Engineer: The target is an Ivy family c-type lysozyme inhibitor from Methylobacterium fujisawaense: MRRLLHVVVTVAALAPLPAQPVEPLGAALTFPQLVAGNPAYRMAWDRLLAEIPATDQKATFMRSLAGPATPMHAVGGDGRLLMVGTLCEPRNCDANDVVVVMIPPTNRMYAVHRRRVDVPLHLRFLGHPDPAMRAILIGQAKLADRPQAAR

The starting design is a 69-residue minibinder: MPNYSDEEFRKRSKELRKRIRKALKSLPKLKKSIKKTIEETMKEGSKTMPPKHYYLILQIILEFLLRQL

Computed backbone of the complex, before any changes:
Amino acid sequence: MRRLLHVVVTVAALAPLPAQPVEPLGAALTFPQLVAGNPAYRMAWDRLLAEIPATDQKATFMRSLAGPATPMHAVGGDGRLLMVGTLCEPRNCDANDVVVVMIPPTNRMYAVHRRRVDVPLHLRFLGHPDPAMRAILIGQAKLADRPQAAR
Amino acid sequence: MPNYSDEEFRKRSKELRKRIRKALKSLPKLKKSIKKTIEETMKEGSKTMPPKHYYLILQIILEFLLRQL
Repeated sequence: MRRLLHVVVTVAALAPLPAQPVEPLGAALTFPQLVAGNPAYRMAWDRLLAEIPATDQKATFMRSLAGPATPMHAVGGDGRLLMVGTLCEPRNCDANDVVVVMIPPTNRMYAVHRRRVDVPLHLRFLGHPDPAMRAILIGQAKLADRPQAAR
Repeated sequence: MPNYSDEEFRKRSKELRKRIRKALKSLPKLKKSIKKTIEETMKEGSKTMPPKHYYLILQIILEFLLRQL
């Protein structure tokens, strides 16, 4: 990226802004991709999965990391930078999904697995989140329910 | 998803770190704990992450910071 403060750059001559243009971040990292490429994150994910009863068949998509996934994004919360990703069961995203929060550079993760059992949405928290982290997980899950602009 | 070599990812990550540090200087009100986490991620991630994942995580961090400006 070059500064365009010289006379030969007439478009920017009246606005000597040092601001750098933001390149489109069209390449997206999903949570399954993060786990697939990094053994420390795979181990951390497996530790969360161990908290789920082996008989819970609704967690199969989480064990296989199968299904639609959102691009990961960062938020500030509880005085920390948090990386957030989501994943849902193929063809059943409204009734079975998971929100994952990880805290870089550590391998610490938290999640909320949401399952619709009949009418009520049933929540399972993973990684022993405290009340502040549980509120963050719920908030991110509710944002995932909203239609995106242009969706 | 870019298909750069590992060395190209490292070069581009070096540029992203410069942009991230510049953005941090422009955000005096951003909490110190968040700035510290970002610096730790840049330092430790270069050693512990595959180059592609490190690059993509730096992009996510930069996008977060630009939303704060």

How does it sit?

Analyst: Its second and third helices cover a largely nonpolar surface. Helix 2 runs along the target's Gly79 to Leu81, Pro104 and Pro105. Helix 3 lies across the target's Leu25, Leu29, Leu34, Met83 and the stretch from Met72 to Gly76. All structures and binding effects here are computed, not measured, and may be mistaken.

Engineer: Is the first round's E44I/H53F a gain-of-affinity change?

Analyst: Yes, predicted affinity improves, and this becomes the reference. Ile44 in helix 2 meets target Pro105, as glutamate did. Phe53 in helix 3 keeps histidine's contacts with target Leu34 and Gly37 and adds Leu29. Both swaps plausibly suit their nonpolar neighbours, but neither can claim the credit alone.

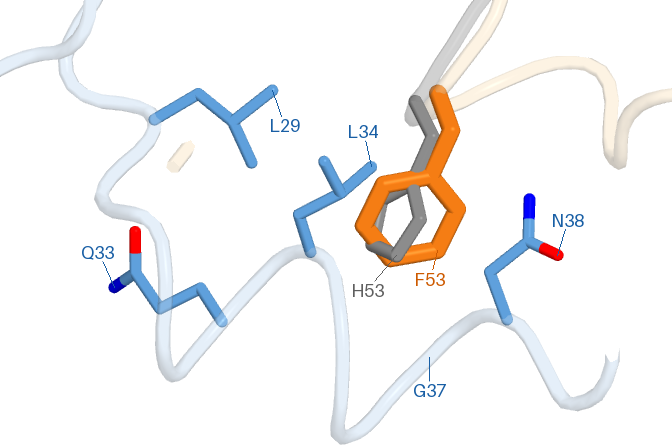
H53F near target Leu29, Leu34 and Gly37, with the old side chain gray, the new one orange and target residues blue. Only one of the repeated predictions is pictured each time, with dashes for its possible hydrogen bonds; the text follows the consensus of the predictions, so the two can differ.

Engineer: Does I34Y/I61M strengthen the binder's hold?

Analyst: No, modelled binding gets much weaker. Tyr34 in helix 2 still touches target Arg80 and adds Gly76, which binder Phe64 loses. In helix 3, Met61 gives up isoleucine's contact with target Leu81. The bulky ring may crowd this patch, or the flexible methionine may fill it poorly.

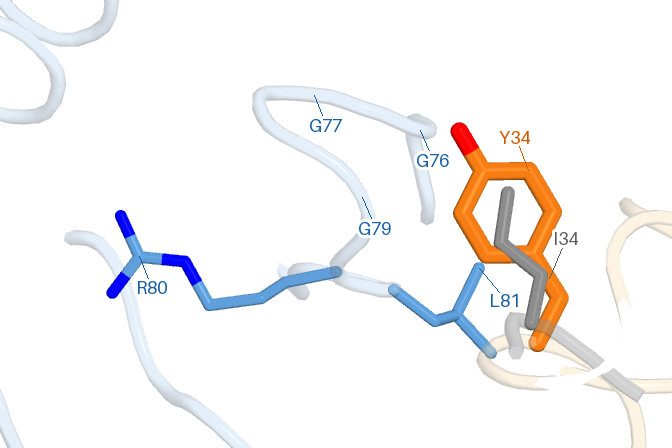
I34Y beside target Gly76, Arg80 and Leu81.

Engineer: Suppose T41I/L66R were present. Would this be a poorer binder?

Analyst: No, it is predicted to be about as good, so the reference stays. Ile41 in helix 2 extends threonine's contact with target Pro104 to Pro105. Position 66 in helix 3 has no lasting contact as leucine or arginine.

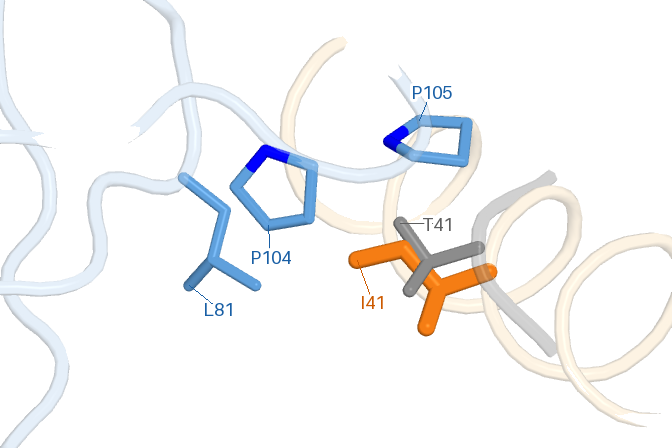
T41I beside target Pro104 and Pro105.

Engineer: Could S33A/I34N cost the binder some grip?

Analyst: Yes, the computed grip loosens sharply. Ala33 still touches target Gly79 but lacks the hydroxyl that bonded to its backbone. Asn34 only grazes target Arg80, where isoleucine sat firmly. Either loss could unseat this part of helix 2.

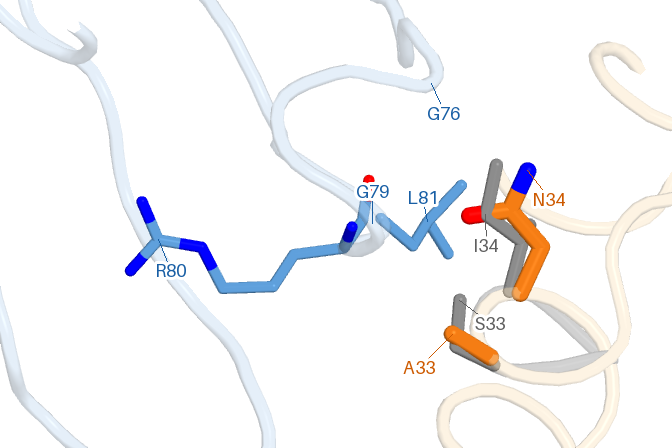
S33A and I34N near target Gly79, Arg80 and Leu81.

Engineer: Would the R12Q variant bind weaker than the reference, or stronger?

Analyst: Weaker, by the prediction. Neither residue at this helix 1 position steadily touches the target here. Binder Met1 loses target Gln33 and binder Phe53 loses target Leu29, but the contacts don't reveal why.

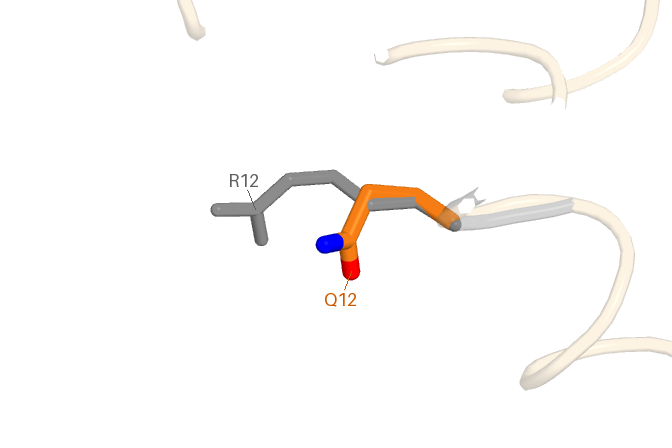
R12Q, with the old binder laid onto the new pose and no target residue close enough to draw.

Engineer: Does E40V/F64I bring a gain in affinity?

Analyst: No, predicted affinity falls steeply, and the variant has no reliable placement on the target. Glu40 in helix 2 only brushes target Pro105, whereas Phe64 in helix 3 covers target Ala74, Val75, Gly76 and Leu81. Losing the ring is the likelier cause, though this pair cannot establish that.

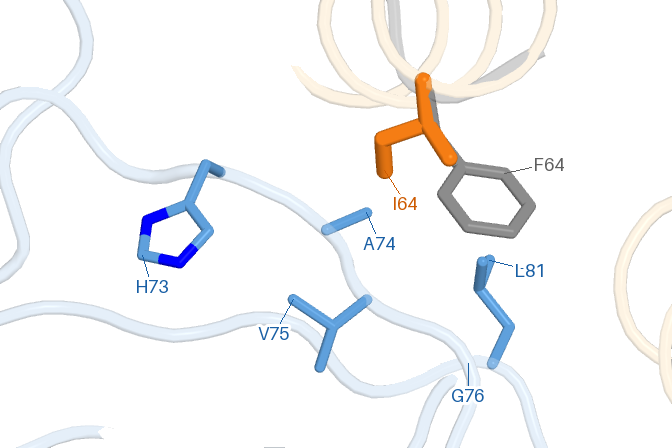
F64I laid onto the earlier design's pose, by target Ala74, Val75, Gly76 and Leu81.

Engineer: Does I38L/M49F strengthen binding?

Analyst: No, it is expected to get far weaker. Leu38 in helix 2 makes fuller contact with target Leu81 than isoleucine did. Phe49, in a loop, keeps methionine's contact with target Tyr41 and adds Asn38. But binder Phe53 loses target Leu34, so the new ring may disturb its neighbour.

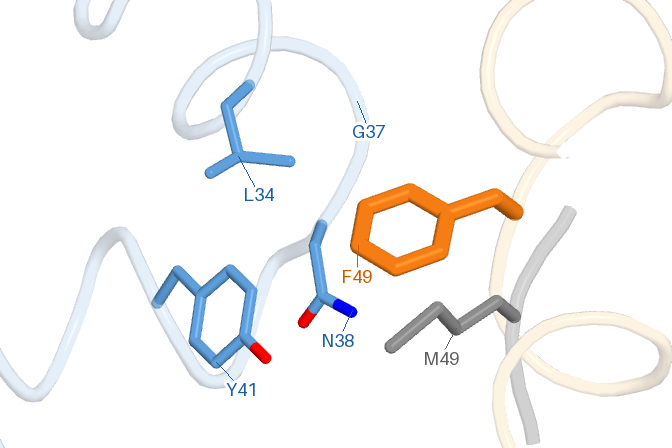
M49F near target Asn38 and Tyr41.

Engineer: Suppose the next round brings E40Y/L66F. Is the binder poorer?

Analyst: No, it is modelled as about equal, and neither swap is kept. Tyr40 leans more fully on target Pro105, and Phe66, unlike leucine, reaches target Val9, Gln20 and Pro21. The pose shifts, though, and binder Ile34 and Thr37 lose target Arg80 and Leu81 respectively. Gains and losses may cancel.

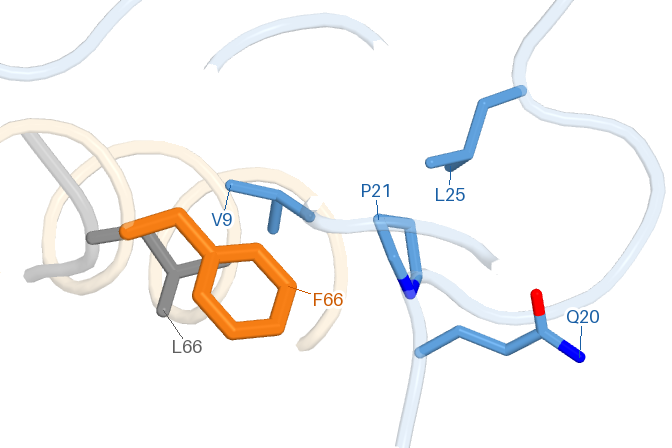
L66F near target Val9, Gln20 and Pro21.

Engineer: Could I44L/I60D loosen the grip?

Analyst: Yes, the predicted grip loosens drastically, with no dependable binding position left. Leu44 is a mild change beside target Pro105. Ile60, in the middle of helix 3, rests against target Met72, His73 and Ala74. Aspartate there would bury a charge, which is probably the larger problem, although it isn't tested alone.

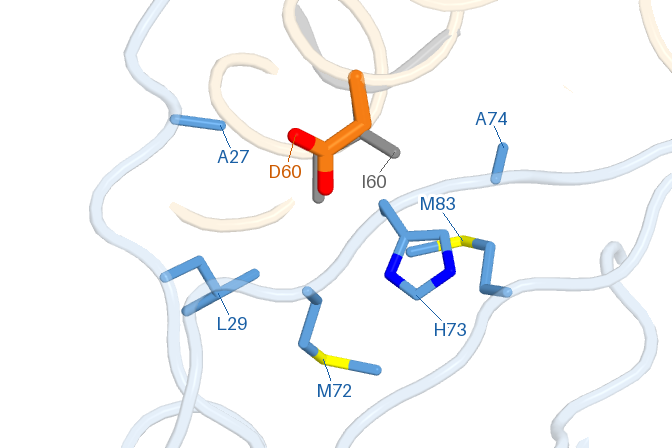
I60D laid onto the earlier design's pose, by target Met72, His73 and Ala74.

Engineer: Would P50I bind weaker or stronger?

Analyst: Much weaker, in the model. Pro50, in the loop before helix 3, only skims target Gly37 and Asn38. Isoleucine makes no lasting contact, and the pose moves. Proline restricts the backbone, so its value may lie in shaping the turn.

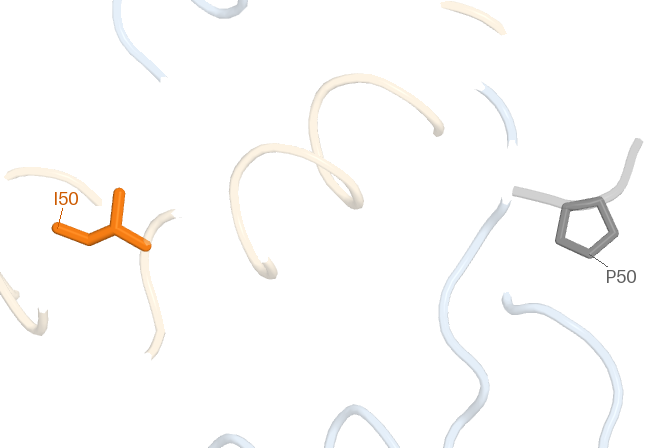
P50I, with the old binder laid onto the new pose and no target residue near enough to show.

Engineer: Is F64I by itself a gain-of-affinity swap?

Analyst: No, it greatly reduces predicted affinity, again leaving no trustworthy pose. So this swap is enough for a collapse without E40V. Isoleucine is hydrophobic too, but it probably cannot replace a broad, flat ring over target Ala74 to Gly76 and Leu81.

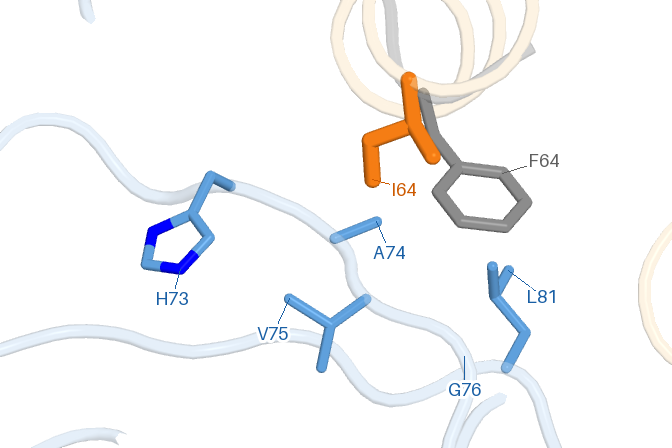
F64I overlaid on the earlier design's pose, near target Ala74 to Gly76 and Leu81.

Engineer: Does T41I/E63K strengthen the hold on the target?

Analyst: Yes, predicted binding strengthens, making this the new reference. Ile41 again spans target Pro104 and Pro105. Lys63 in helix 3 keeps glutamate's contact with target Leu25 and donates a hydrogen bond to the Gly26 backbone. T41I brought no gain alongside L66R, which hints at the lysine, but neither swap is isolated.

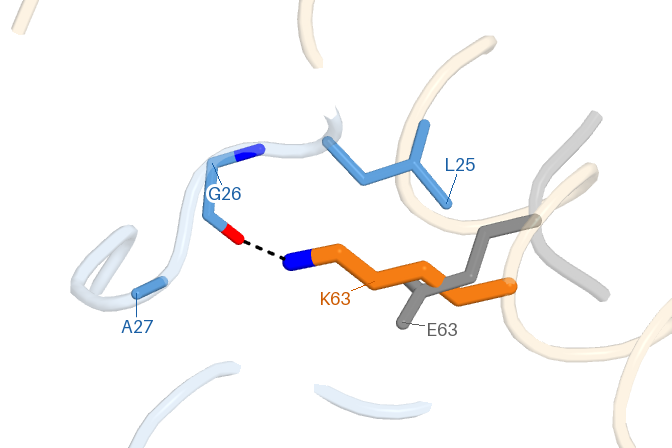
E63K beside target Leu25, Gly26 and Ala27.

Engineer: Suppose I41V/Y55F were present. Would the binder be poorer?

Analyst: Yes, far poorer by computation. The smaller Val41 still touches both target prolines. Phe55 in helix 3 lacks tyrosine's hydroxyl, so the hydrogen bond to target Glu23 goes, along with any steady contact there. That looks the more likely cause, though valine may contribute.

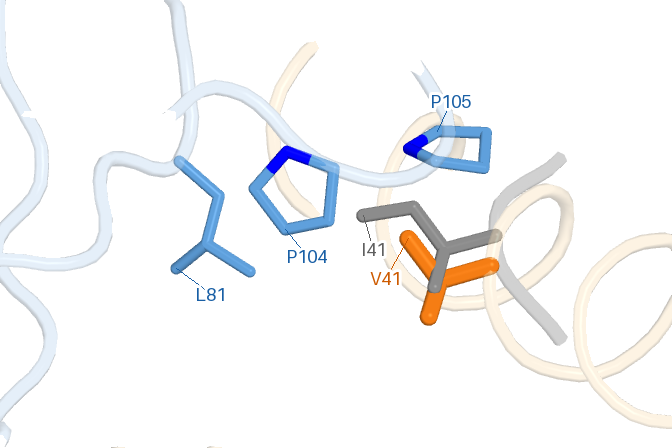
I41V near target Leu81, Pro104 and Pro105.

Engineer: Could R10K cost some grip?

Analyst: No, the modelled grip stays as before, and so does the reference. This helix 1 swap preserves the positive charge, and neither side chain engages the target.

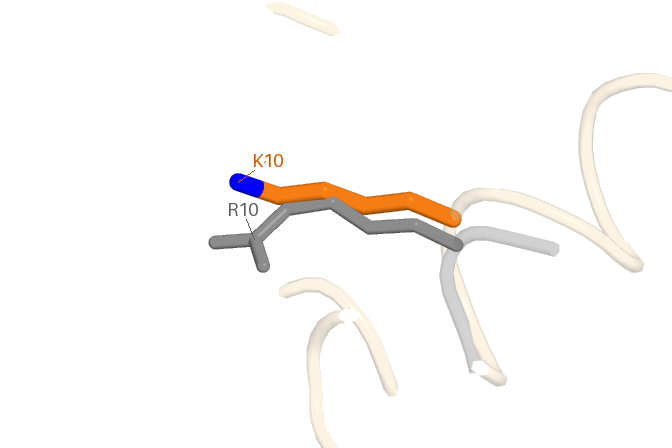
R10K, with no target residue close enough to draw.

Engineer: Would T37Q bind weaker than the reference, or stronger?

Analyst: Stronger, the prediction says, and it becomes the reference. Thr37 in helix 2 only just reaches target Leu81 and Pro104. Gln37 hydrogen-bonds to the backbone of both and lies against Leu81. Its greater length and its amide, which can both donate and accept, seem to let it bridge them. Binder Ile34 also regains target Arg80, and binder Phe53 regains target Leu29.

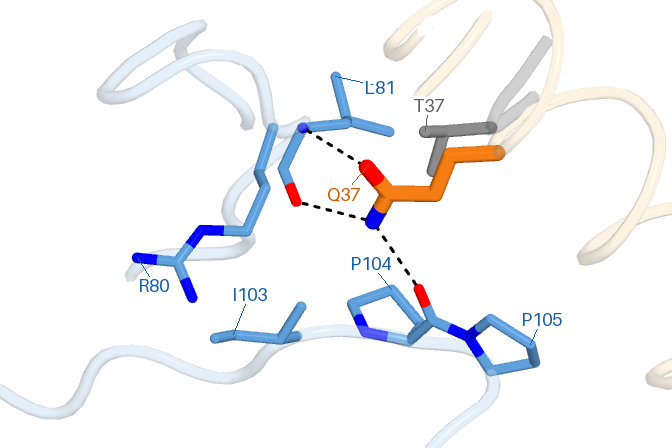
T37Q near target Leu81, Pro104 and Pro105.

Engineer: Is F53Q a gain-of-affinity substitution?

Analyst: No, predicted affinity is about unchanged, and Phe53 stays. Glutamine loses target Leu29 but still touches Leu34 and Gly37, and it hydrogen-bonds to Asn38 and the Leu34 backbone. Polar bonds apparently make up for the ring.

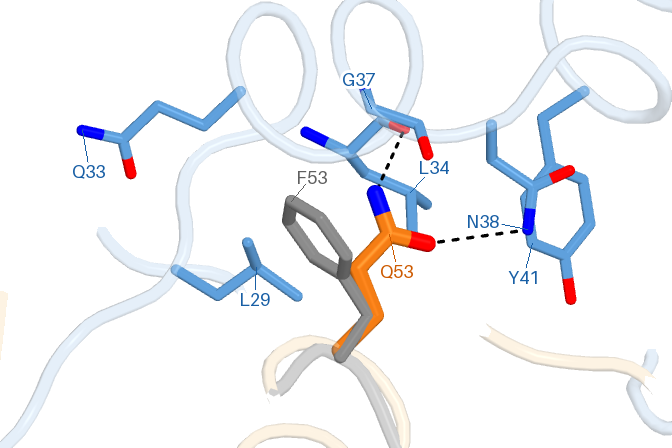
F53Q near target Leu29, Leu34, Gly37 and Asn38.

Engineer: Does R12Y strengthen binding?

Analyst: No, computed binding stays roughly where it was, so the swap isn't kept. In this reference Arg12 forms a salt bridge with target Glu23, while tyrosine rests against target Val22. Binder Tyr55 also loses Glu23, and binder Leu62 loses target Leu25. The ring may compensate in a way glutamine couldn't, but those swaps come on different references.

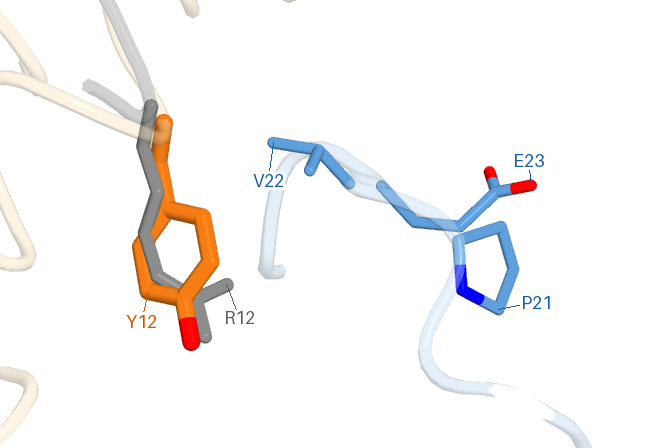
R12Y near target Pro21, Val22 and Glu23.

Engineer: Suppose E40Q were present. Would that make a poorer binder?

Analyst: No, it is expected to be about as good, and the reference stands. Both side chains touch target Pro105, so the charge seems to matter little.

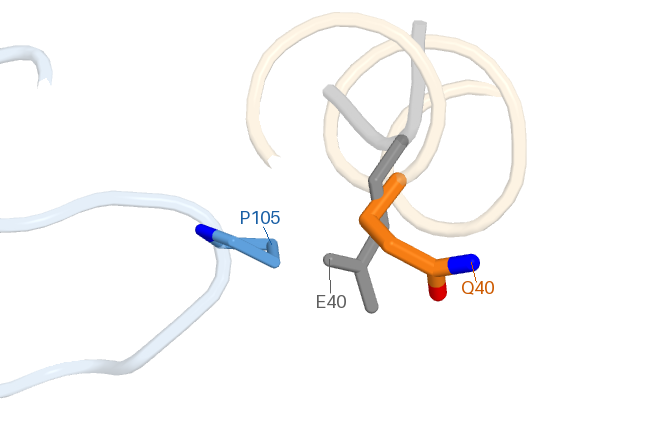
E40Q beside target Pro105.

Engineer: Which design comes out best overall?

Analyst: The one carrying T37Q/T41I/E44I/H53F/E63K. It is predicted to bind far better than the start, with a confidently modelled interface: MPNYSDEEFRKRSKELRKRIRKALKSLPKLKKSIKKQIEEIMKIGSKTMPPKFYYLILQIILKFLLRQL

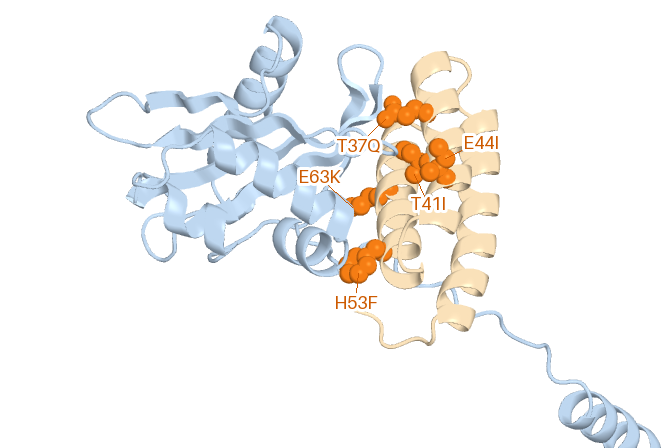
The whole final complex, with the target pale blue, the binder pale orange and side chains that differ from the start as orange spheres.

Engineer: So what does this target want from a binder?

Analyst: The predictions favor a nonpolar centre with well-placed hydrogen bonds around it. On helix 3, that means a flat aromatic at 64 over target Ala74 to Gly76, probably flanked by isoleucines at 60 and 61. On helix 2, they favor glutamine at 37 to bridge the backbones of target Leu81 and Pro104. Paired swaps also suggest keeping Ser33 and Ile34 by target Gly79 and Arg80, and isoleucines at 41 and 44 against the target's prolines.

At the edge, binder Tyr55 bonds to target Glu23, though that bond can go without a predicted loss when 12 is tyrosine. Lys63 comes with a predicted gain and touches target Leu25, but its bond to Gly26 is absent from the final model. Position 53 accepts phenylalanine or glutamine, and 40 accepts glutamate or glutamine.

The predictions argue against isoleucine at 64 or 50, glutamine at 12 and, less certainly, a buried charge at 60 or a ring at 34 or 49. They also caution against adding contacts for their own sake, since a new one can come at the expense of those already in place.